# Reshaping a nanobody against a MIP18 family-like protein

An aspartate on a helix near the target's amino terminus offers a negative charge and a place to form hydrogen bonds. It marks one end of a site that continues across strands and loops of a MIP18 family-like domain-containing protein from Lactobacillaceae.

Target sequence: MATDEQKEKILTALENVIDPELGIDIVNLGLVYDVDLDEDGLATVNMTLTTMGCPLTDYLSDQINTALKVLPEVDDVDIELVWYPQWTPEMMSRYARISLGIG

Starting nanobody (VHH, 121 residues): QVQLVETGGGLVQPGGSLRLSCTASGFIVRLYQMHWVRQAPGKGLEWLSSILAISAVTSYADSVKGRFTISRDNAKNTLYLQMNSLQPDDTAVYFCARSSYSDGNPSFDYWGQGTQVTVSS

Here is the predicted structure of the unmutated complex.
């Protein structure tokens, strides 16, 4: 189970993962619901997508793996797609909403 | 050690208001999905409200929507439930709870001891 300091490091690293269509990172888009790190160095990212049924692309999966494996505590990454609660635009940070012209 | 401590319960007349507090130690409240749940005498657990990690998006059960408001103060590491327009059927022990995802689903992993709210003339 991750310490809160490890959760913060993982969330900060995920800010480097940019959605190529929107130009905003996946944390500011509100797509990351939870992160964890076990004692074996497996980082788990519980995240969603803006559209239901769109698979996680190889590009996005590769970017998440690259971003987290920079951290010395992380040996492997598991990406879990989660659908509850359903994503809404309110989950984006204020910065992300302004950047996309949504308000 | 993860610990959740609820305070602010008590006796209140119908139509009254109370604010419950849940002080967290051993973890940073902002990083977790947090909840309020209650248990009326002789009844099961009833989920009332949640606030998401990071985004702070809130949700409510229909039974309390418009009367109860969940919030958090990250500087004090504290979760709140503002309860207005209380009625006798709101009488219950109120718990705060933390959840985390397991196998892609949220589940409660830590609970407080609860605080008693009694709504009576």
């Amino acid at each position: 189970m991750a310490t809160d300091e490890q959760k913060e490091k993982i969330l900060t690293a995920l800010e480097n993962v940019i959605d190529p269509e929107l130009g905003i990172d996946i944390v500011n888009l509100g797509l990351v619901y939870d992160v964890d790190l076990d004692e074996d160095g497996l980082a788990t990212v519980n995240m969603t997508l803006t559209t239901m049924g769109c698979p996680l692309t190889d590009y996005l999966s590769d970017q998440i793996n690259t971003a987290l494996k920079v951290l010395p505590e992380v040996d492997d990454v598991d990406i879990e797609l989660v659908w509850y609660p359903q994503w809404t635009p309110e989950m984006m940070s204020r910065y992300a909403r302004i950047s996309l012209g949504i308000g | 050690q993860v610990q959740l401590v609820e305070t602010g319960g008590g006796l209140v007349q119908p139509g009254g208001s109370l604010r419950l507090s849940c002080t967290a130690s051993g973890f940073i409240v902002r990083l977790y999905q947090m909840h309020w749940v209650r248990q009326a005498p002789g009844k099961g657990l009833e989920w009332l409200s949640s606030i998401l990690a990071i985004s702070a998006v809130t949700s409510y059960a229909d039974s309390v929507k418009g009367r109860f408001t969940i919030s958090r103060d990250n500087a004090k590491n504290t979760l709140y439930l503002q309860m207005n327009s209380l009625q006798p059927d709101d009488t219950a022990v109120y718990f705060c709870a933390r959840s985390s995802y397991s196998d892609g689903n949220p589940s409660f992993d830590y609970w407080g001891q609860g605080t008693q709210v009694t709504v009576s003339s």

Every structure and change in binding described here is predicted, not measured. Numbering runs sequentially along each chain, without an antibody scheme.

All three binding loops meet the target. In CDR1, Ile28, Arg30, Leu31 and Tyr32 face the target helix bearing Asp4, Lys7 and Glu8. In CDR2, Leu52, Ile54, Ser55 and Val57 together cover target Leu11, Pro85, Glu90 and Met91. In CDR3, Tyr101 lies against the target's strands. Each round alters the current lead, the best design so far.

Round 1. With valine in place of Tyr32, the nanobody is predicted to bind far more weakly. This CDR1 tyrosine hydrogen bonds to target Asp4 and rests against target Lys7. Valine has neither its reach nor its hydroxyl, and the variant cannot be placed reliably on the target. The starting design remains the current lead.

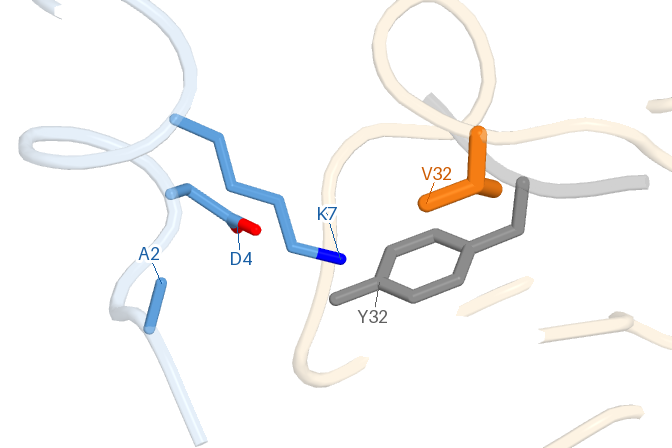
Valine in place of Tyr32 near target Asp4 and Lys7, with the old side chain gray, the new one orange and target residues blue. Throughout, dashed lines are the polar contacts of just the one model drawn; the text follows the consensus of the predictions, so the two can differ.

Round 2. The variant has tryptophan in place of Pro106, and its computed affinity falls far below the current lead's. This CDR3 proline only grazes target Tyr84, and no dependable binding arrangement emerges with tryptophan. So faint a contact hardly explains the loss; perhaps proline shapes the loop, or the indole is too bulky.

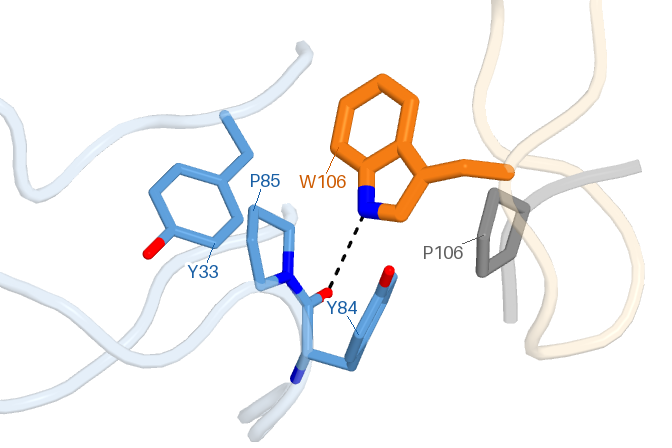
Tryptophan in place of Pro106, beside target Tyr33, Tyr84 and Pro85.

Round 3. Valine in place of Tyr101 is predicted to reduce affinity compared with the current lead. The CDR3 tyrosine nestles among target Tyr33, Asp34, Asn46 and Val82 and hydrogen bonds to the backbone of target Tyr84. Valine is probably too short to span that surface, although this variant's placement is uncertain.

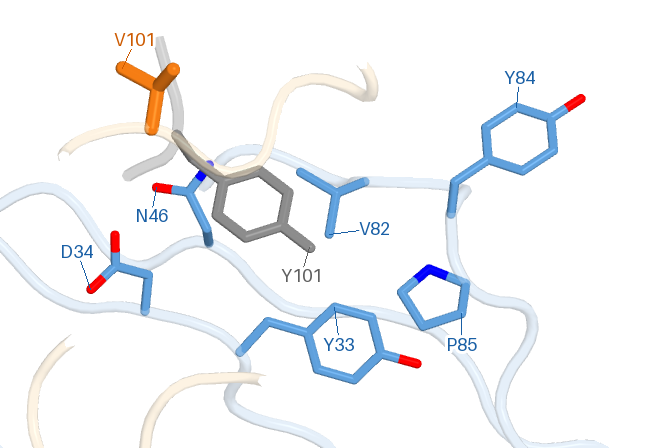
Valine in place of Tyr101, among target Tyr33, Asp34, Asn46, Val82 and Tyr84.

Round 4. Should the nanobody carry tryptophan in place of Arg98, its affinity is expected to fall steeply. The arginine, at the base of CDR3, just brushes target Met1, and the variant yields no trustworthy complex. The contacts leave this unexplained, though the arginine may support the loop from within.

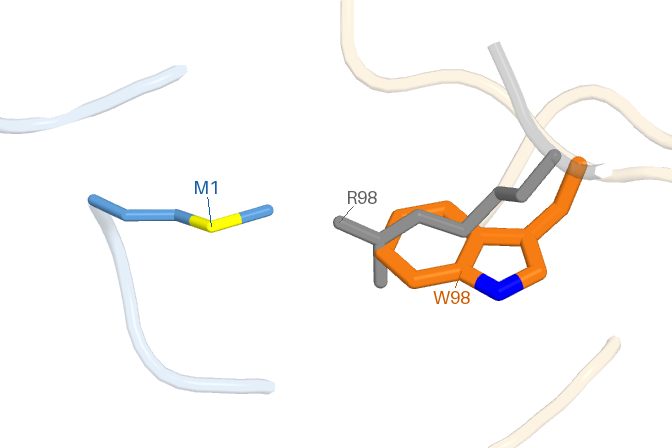
Tryptophan in place of Arg98, near target Met1.

Round 5. Isoleucine in place of Phe27 is a predicted setback for binding. Either side chain at this CDR1 position makes only glancing contact with target Asp4. Any explanation probably lies within the nanobody, where the aromatic ring may help hold CDR1 in shape.

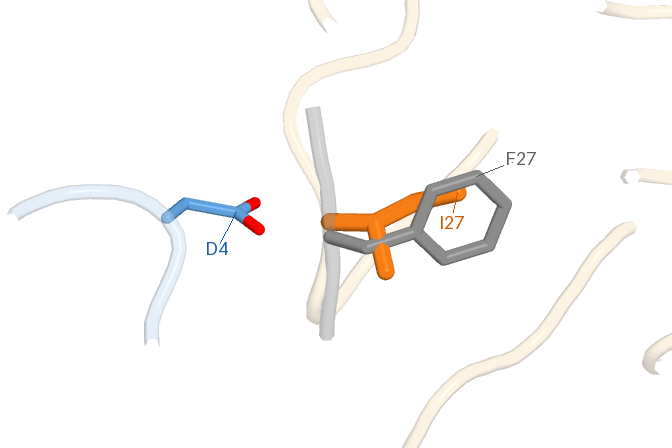
Isoleucine in place of Phe27, near target Asp4.

Round 6. When introduced together, valines in place of Tyr32 and Leu52 severely impair modelled binding. The tyrosine that engages target Asp4 and Lys7 is gone, the CDR2 leucine lying against target Pro85 and Met91 is shortened, and no convincing complex results. Valine at position 32 is already very damaging alone, so the effect at position 52 cannot be separated.

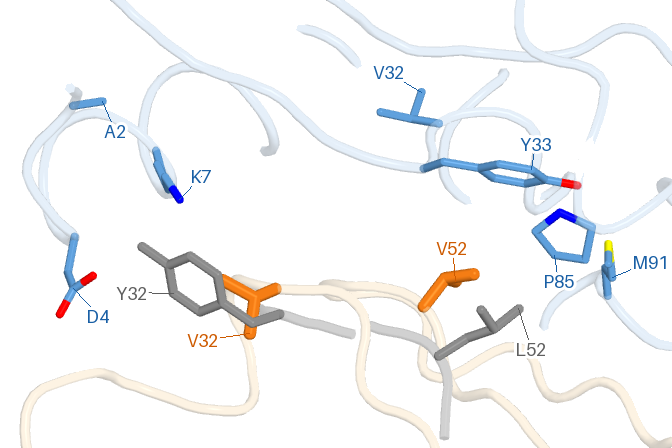
Valines in place of Tyr32 and Leu52, with target Asp4, Lys7, Pro85 and Met91.

Round 7. This variant carries threonine in place of Ser100 and glutamate in place of Gly104, both in CDR3; predicted affinity increases over the current lead. Serine skims target Asp34, and threonine skims target Met1 as well. Glycine lightly touches target Asn46, Glu80 and Val82, whereas glutamate has no lasting partner. New packing appears elsewhere: Leu52 meets target Tyr33, Val57 meets target Pro85, and Asp103 meets target Tyr84. The pair may subtly reseat the nanobody, but this round cannot apportion the credit. Both swaps are carried forward.

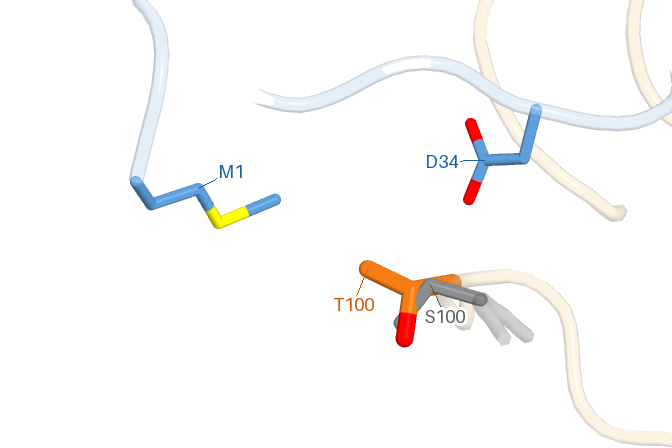
Threonine in place of Ser100, near target Met1 and Asp34.

Round 8. Arginine in place of Tyr32, together with threonine in place of Tyr101, is predicted to reduce affinity greatly. In the current lead, Tyr32 holds target Asp4 and Lys7, while Tyr101 has its earlier contacts plus a hydrogen bond from its backbone to target Asp34. Without the two rings, the nanobody finds no well-defined position, consistent with losing two anchors at once.

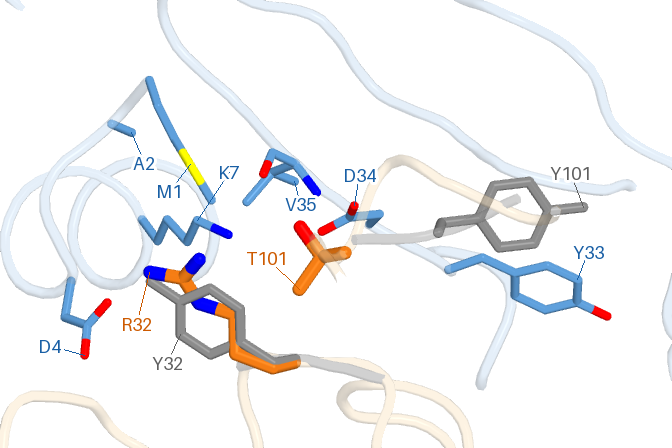
Arginine in place of Tyr32 and threonine in place of Tyr101, laid onto the earlier design's pose near target Asp4, Lys7, Tyr33 and Asp34.

Round 9. If lysine stands in place of Tyr101, affinity is expected to fall. Lysine keeps none of the tyrosine's steady contacts, suggesting that a flexible, charged chain cannot substitute for a flat ring. Packing also lapses between Tyr32 and target Lys7 and between Asp103 and target Tyr84, although Ile28 now meets target Glu8.

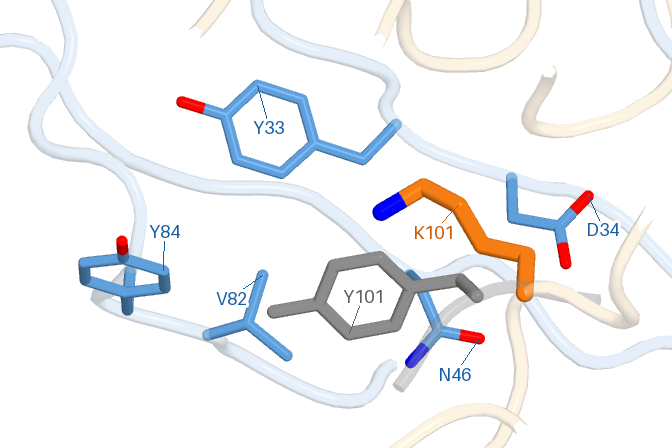
Lysine in place of Tyr101, with target Tyr33, Asp34, Asn46, Val82 and Tyr84.

Round 10. Aspartate in place of Tyr101 is a large setback for computed binding. The short carboxylate makes no persistent contact, perhaps being repelled by target Asp34, and the nanobody shifts. Leu31, Tyr32 and Leu52 lose their packing against target Glu8, Lys7 and Tyr33, respectively. New contacts, from Ile28 to target Glu8 and from Arg30 to target Leu11 and Glu15, evidently do not compensate.

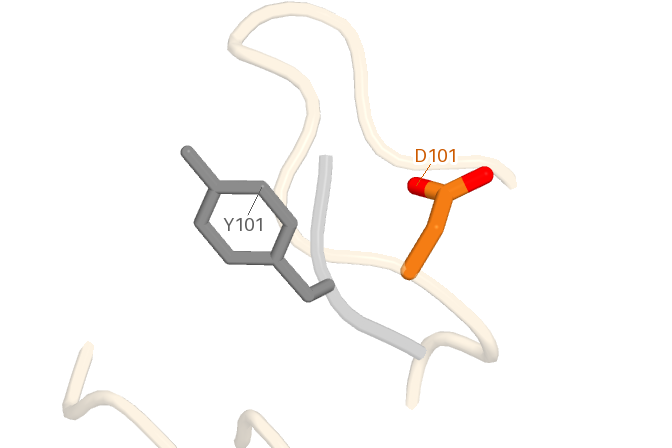
Aspartate in place of Tyr101, with the old binder laid onto the new pose and no target residue near enough to draw.

Round 11. When introduced into CDR1, lysine in place of Ile28 improves predicted binding. The hydrogen bond from this position's backbone to target Asp4 survives, while the side chain trades packing against that aspartate for a salt bridge with target Glu8, already a partner of Arg30. A positive charge plausibly suits this acidic helix face better than a hydrocarbon does. Lys28 joins the current lead.

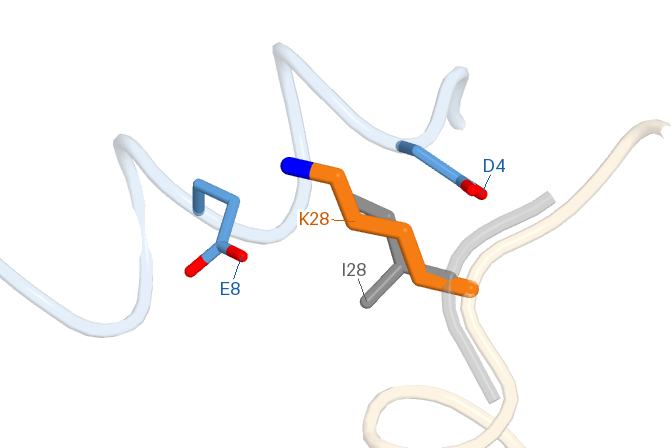
Lysine in place of Ile28, beside target Asp4 and Glu8.

Round 12. The variant restores glycine in place of Glu104; modelled affinity decreases relative to the current lead. The faint contacts with target Asn46, Glu80 and Val82 return. Meanwhile, CDR2 gains packing against target Glu90 and Met91, but Leu52 leaves target Tyr33 and Val57 leaves target Pro85. This reversal isolates a contribution from Glu104, which is retained. Having no regular partner, it probably acts through the way the nanobody sits.

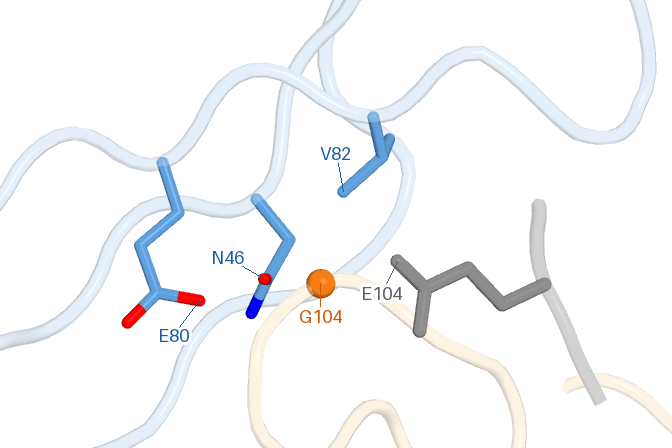
Glycine in place of Glu104 near target Asn46, Glu80 and Val82, with the old binder laid onto the new pose.

Round 13. Isoleucine in place of Arg30, combined with leucine in place of Ile54, is predicted to lower affinity. Position 30 loses its salt bridge with target Glu8 and finds no substitute. Leu54 keeps contact with target Leu11 and adds target Val32, while Lys28 gains packing against target Glu8. The lost charge pair is a plausible cause, but neither swap is tested alone.

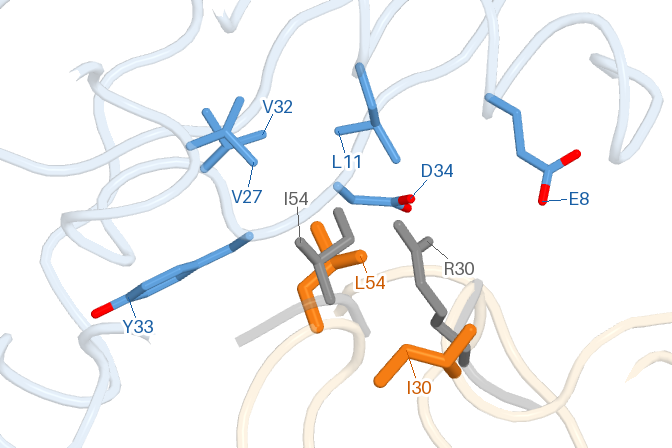
Isoleucine in place of Arg30 and leucine in place of Ile54, with target Glu8, Leu11 and Val32.

Round 14. Should the nanobody carry glutamine in place of Tyr32, its affinity is expected to drop sharply. Tyrosine presses against target Asp4 and Lys7 and hydrogen bonds to the former; glutamine scarcely reaches either. An amide can donate hydrogen bonds too, so the ring's length, rigidity and surface seem to matter.

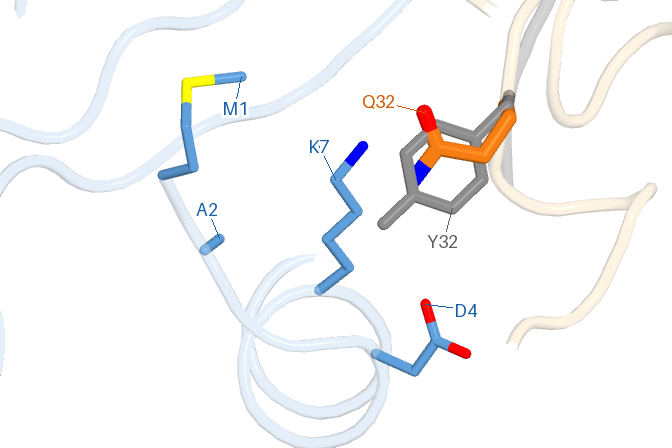
Glutamine in place of Tyr32, near target Asp4 and Lys7.

Round 15. Phenylalanine in place of Tyr101 sets predicted binding back. The ring still lies against target Tyr33, Asp34, Asn46 and Val82, and the backbone still bonds to target Asp34. Only the hydrogen bond to the backbone of target Tyr84 disappears. Because the two side chains differ by just a hydroxyl, this is good evidence that the hydroxyl contributes.

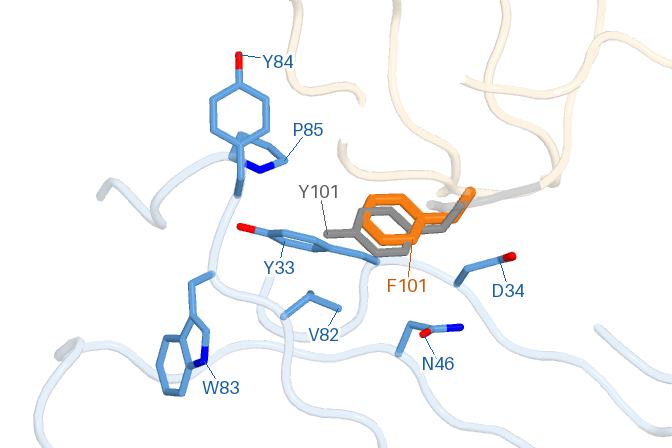
Phenylalanine in place of Tyr101, among target Tyr33, Asp34, Asn46, Val82 and Tyr84.

Round 16. When introduced into CDR2, tyrosine in place of Val57 improves computed binding. Valine covers target Pro85 and Met91; tyrosine keeps both and extends to target Glu90, while Ser55 regains contact with target Met91. The broad ring probably suits the nonpolar surfaces of proline and methionine, with a polar tip compatible with the nearby glutamate. Tyr57 is carried forward.

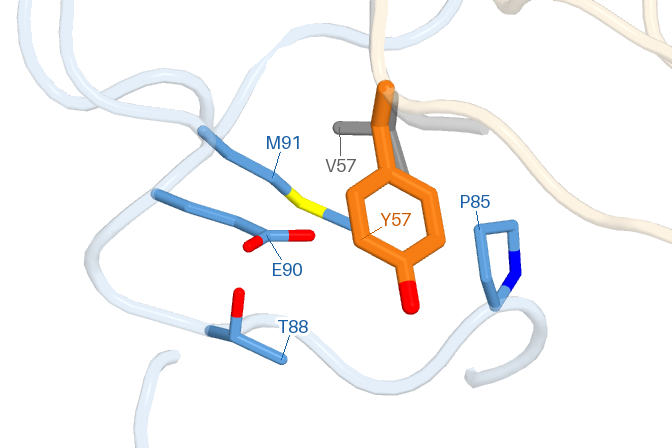
Tyrosine in place of Val57, beside target Pro85, Thr88, Glu90 and Met91.

Round 17. The variant has histidine in place of Tyr101; predicted affinity is far below the current lead's. Histidine preserves both hydrogen bonds and rests against target Tyr33, Asp34 and Val82, but lacks the packing that tyrosine now makes with target Asn46 and Tyr84. Tyr57 also loses target Pro85, while Lys28 gains packing against target Asp4. The smaller ring may underfill the site, though the contacts do not explain why it costs more than valine or lysine does in earlier rounds.

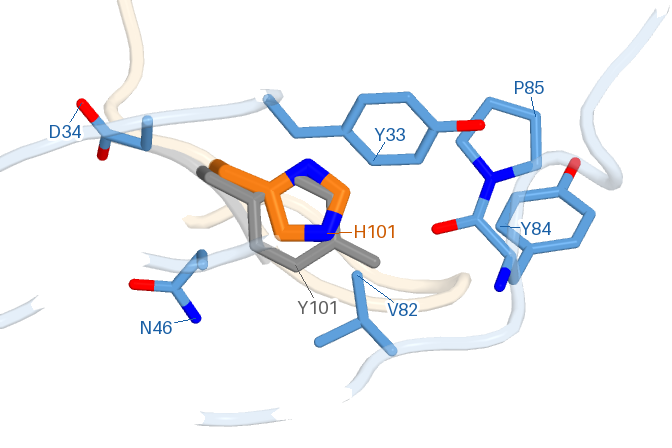
Histidine in place of Tyr101, among target Tyr33, Asp34, Asn46, Val82 and Tyr84.

Round 18. Glycine in place of Tyr32 is predicted to reduce affinity drastically. With no side chain, the position loses its hold on target Asp4 and Lys7. Tyr101 also stops packing against target Tyr84, and added contact between Lys28 and target Asp4 does not make up the difference. As with valine and glutamine, the missing phenol ring is the likely cause.

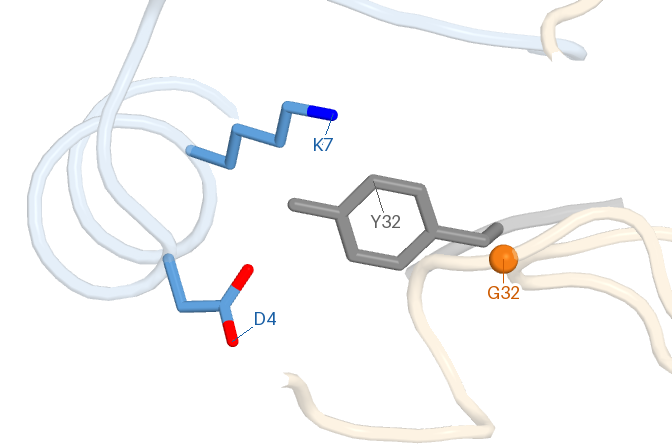
Glycine in place of Tyr32, near target Asp4 and Lys7.

Round 19. If arginine stands in place of Tyr57, affinity is expected to fall. Arginine still lies along target Pro85 and Met91 and adds a hydrogen bond to the backbone of target Gln86. However, it loses the packing against target Glu90 and forms no salt bridge with it. Aromatic coverage appears to be worth more here than a complementary charge, and Tyr57 stays.

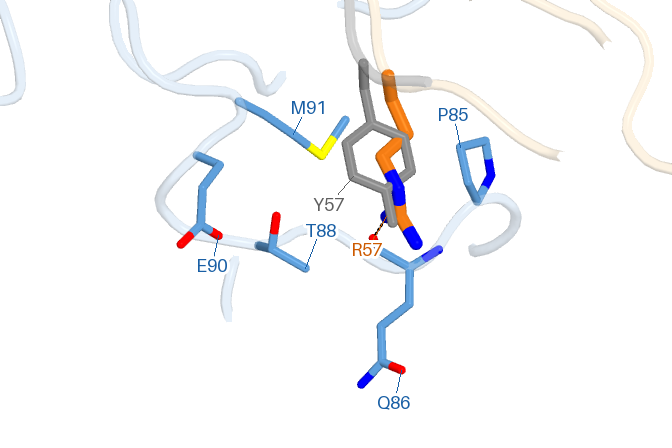
Arginine in place of Tyr57, beside target Pro85, Gln86, Glu90 and Met91.

The best design overall is that of round 16, with lysine in place of Ile28, tyrosine in place of Val57, threonine in place of Ser100 and glutamate in place of Gly104. It is predicted to bind far better than the starting nanobody, and its interface is modelled with confidence.

Final sequence: QVQLVETGGGLVQPGGSLRLSCTASGFKVRLYQMHWVRQAPGKGLEWLSSILAISAYTSYADSVKGRFTISRDNAKNTLYLQMNSLQPDDTAVYFCARSTYSDENPSFDYWGQGTQVTVSS

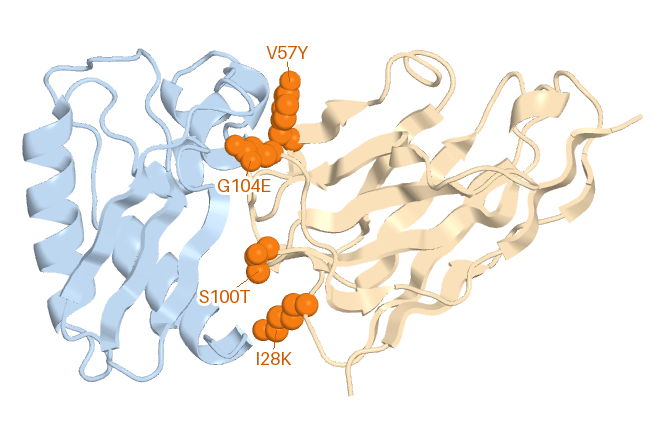
The whole final complex, with the target pale blue, the nanobody pale orange and the side chains that differ from the start as orange spheres.

Against this target, the predictions favor two tyrosine anchors. Tyr32 engages target Asp4 and Lys7, while Tyr101 covers target Tyr33, Asp34, Asn46, Val82 and Tyr84 and appears to need both its ring and its hydroxyl. Around them, the predictions favor positive side chains at binder positions 28 and, less certainly, 30 to pair with target Glu8, and tyrosine at 57 to cover target Pro85, Glu90 and Met91. Leu31, Leu52 and Ile54 supply nonpolar packing, though none is tested alone. Glutamate at 104 is preferred to glycine, apparently indirectly, while the contribution of Thr100 remains unresolved.

The predictions disfavor every tested replacement of either anchor, and arginine as a substitute for the ring at 57. They also caution against treating Phe27, Arg98 and Pro106 as free to change merely because they hardly meet the target, since these residues may shape the loops that do.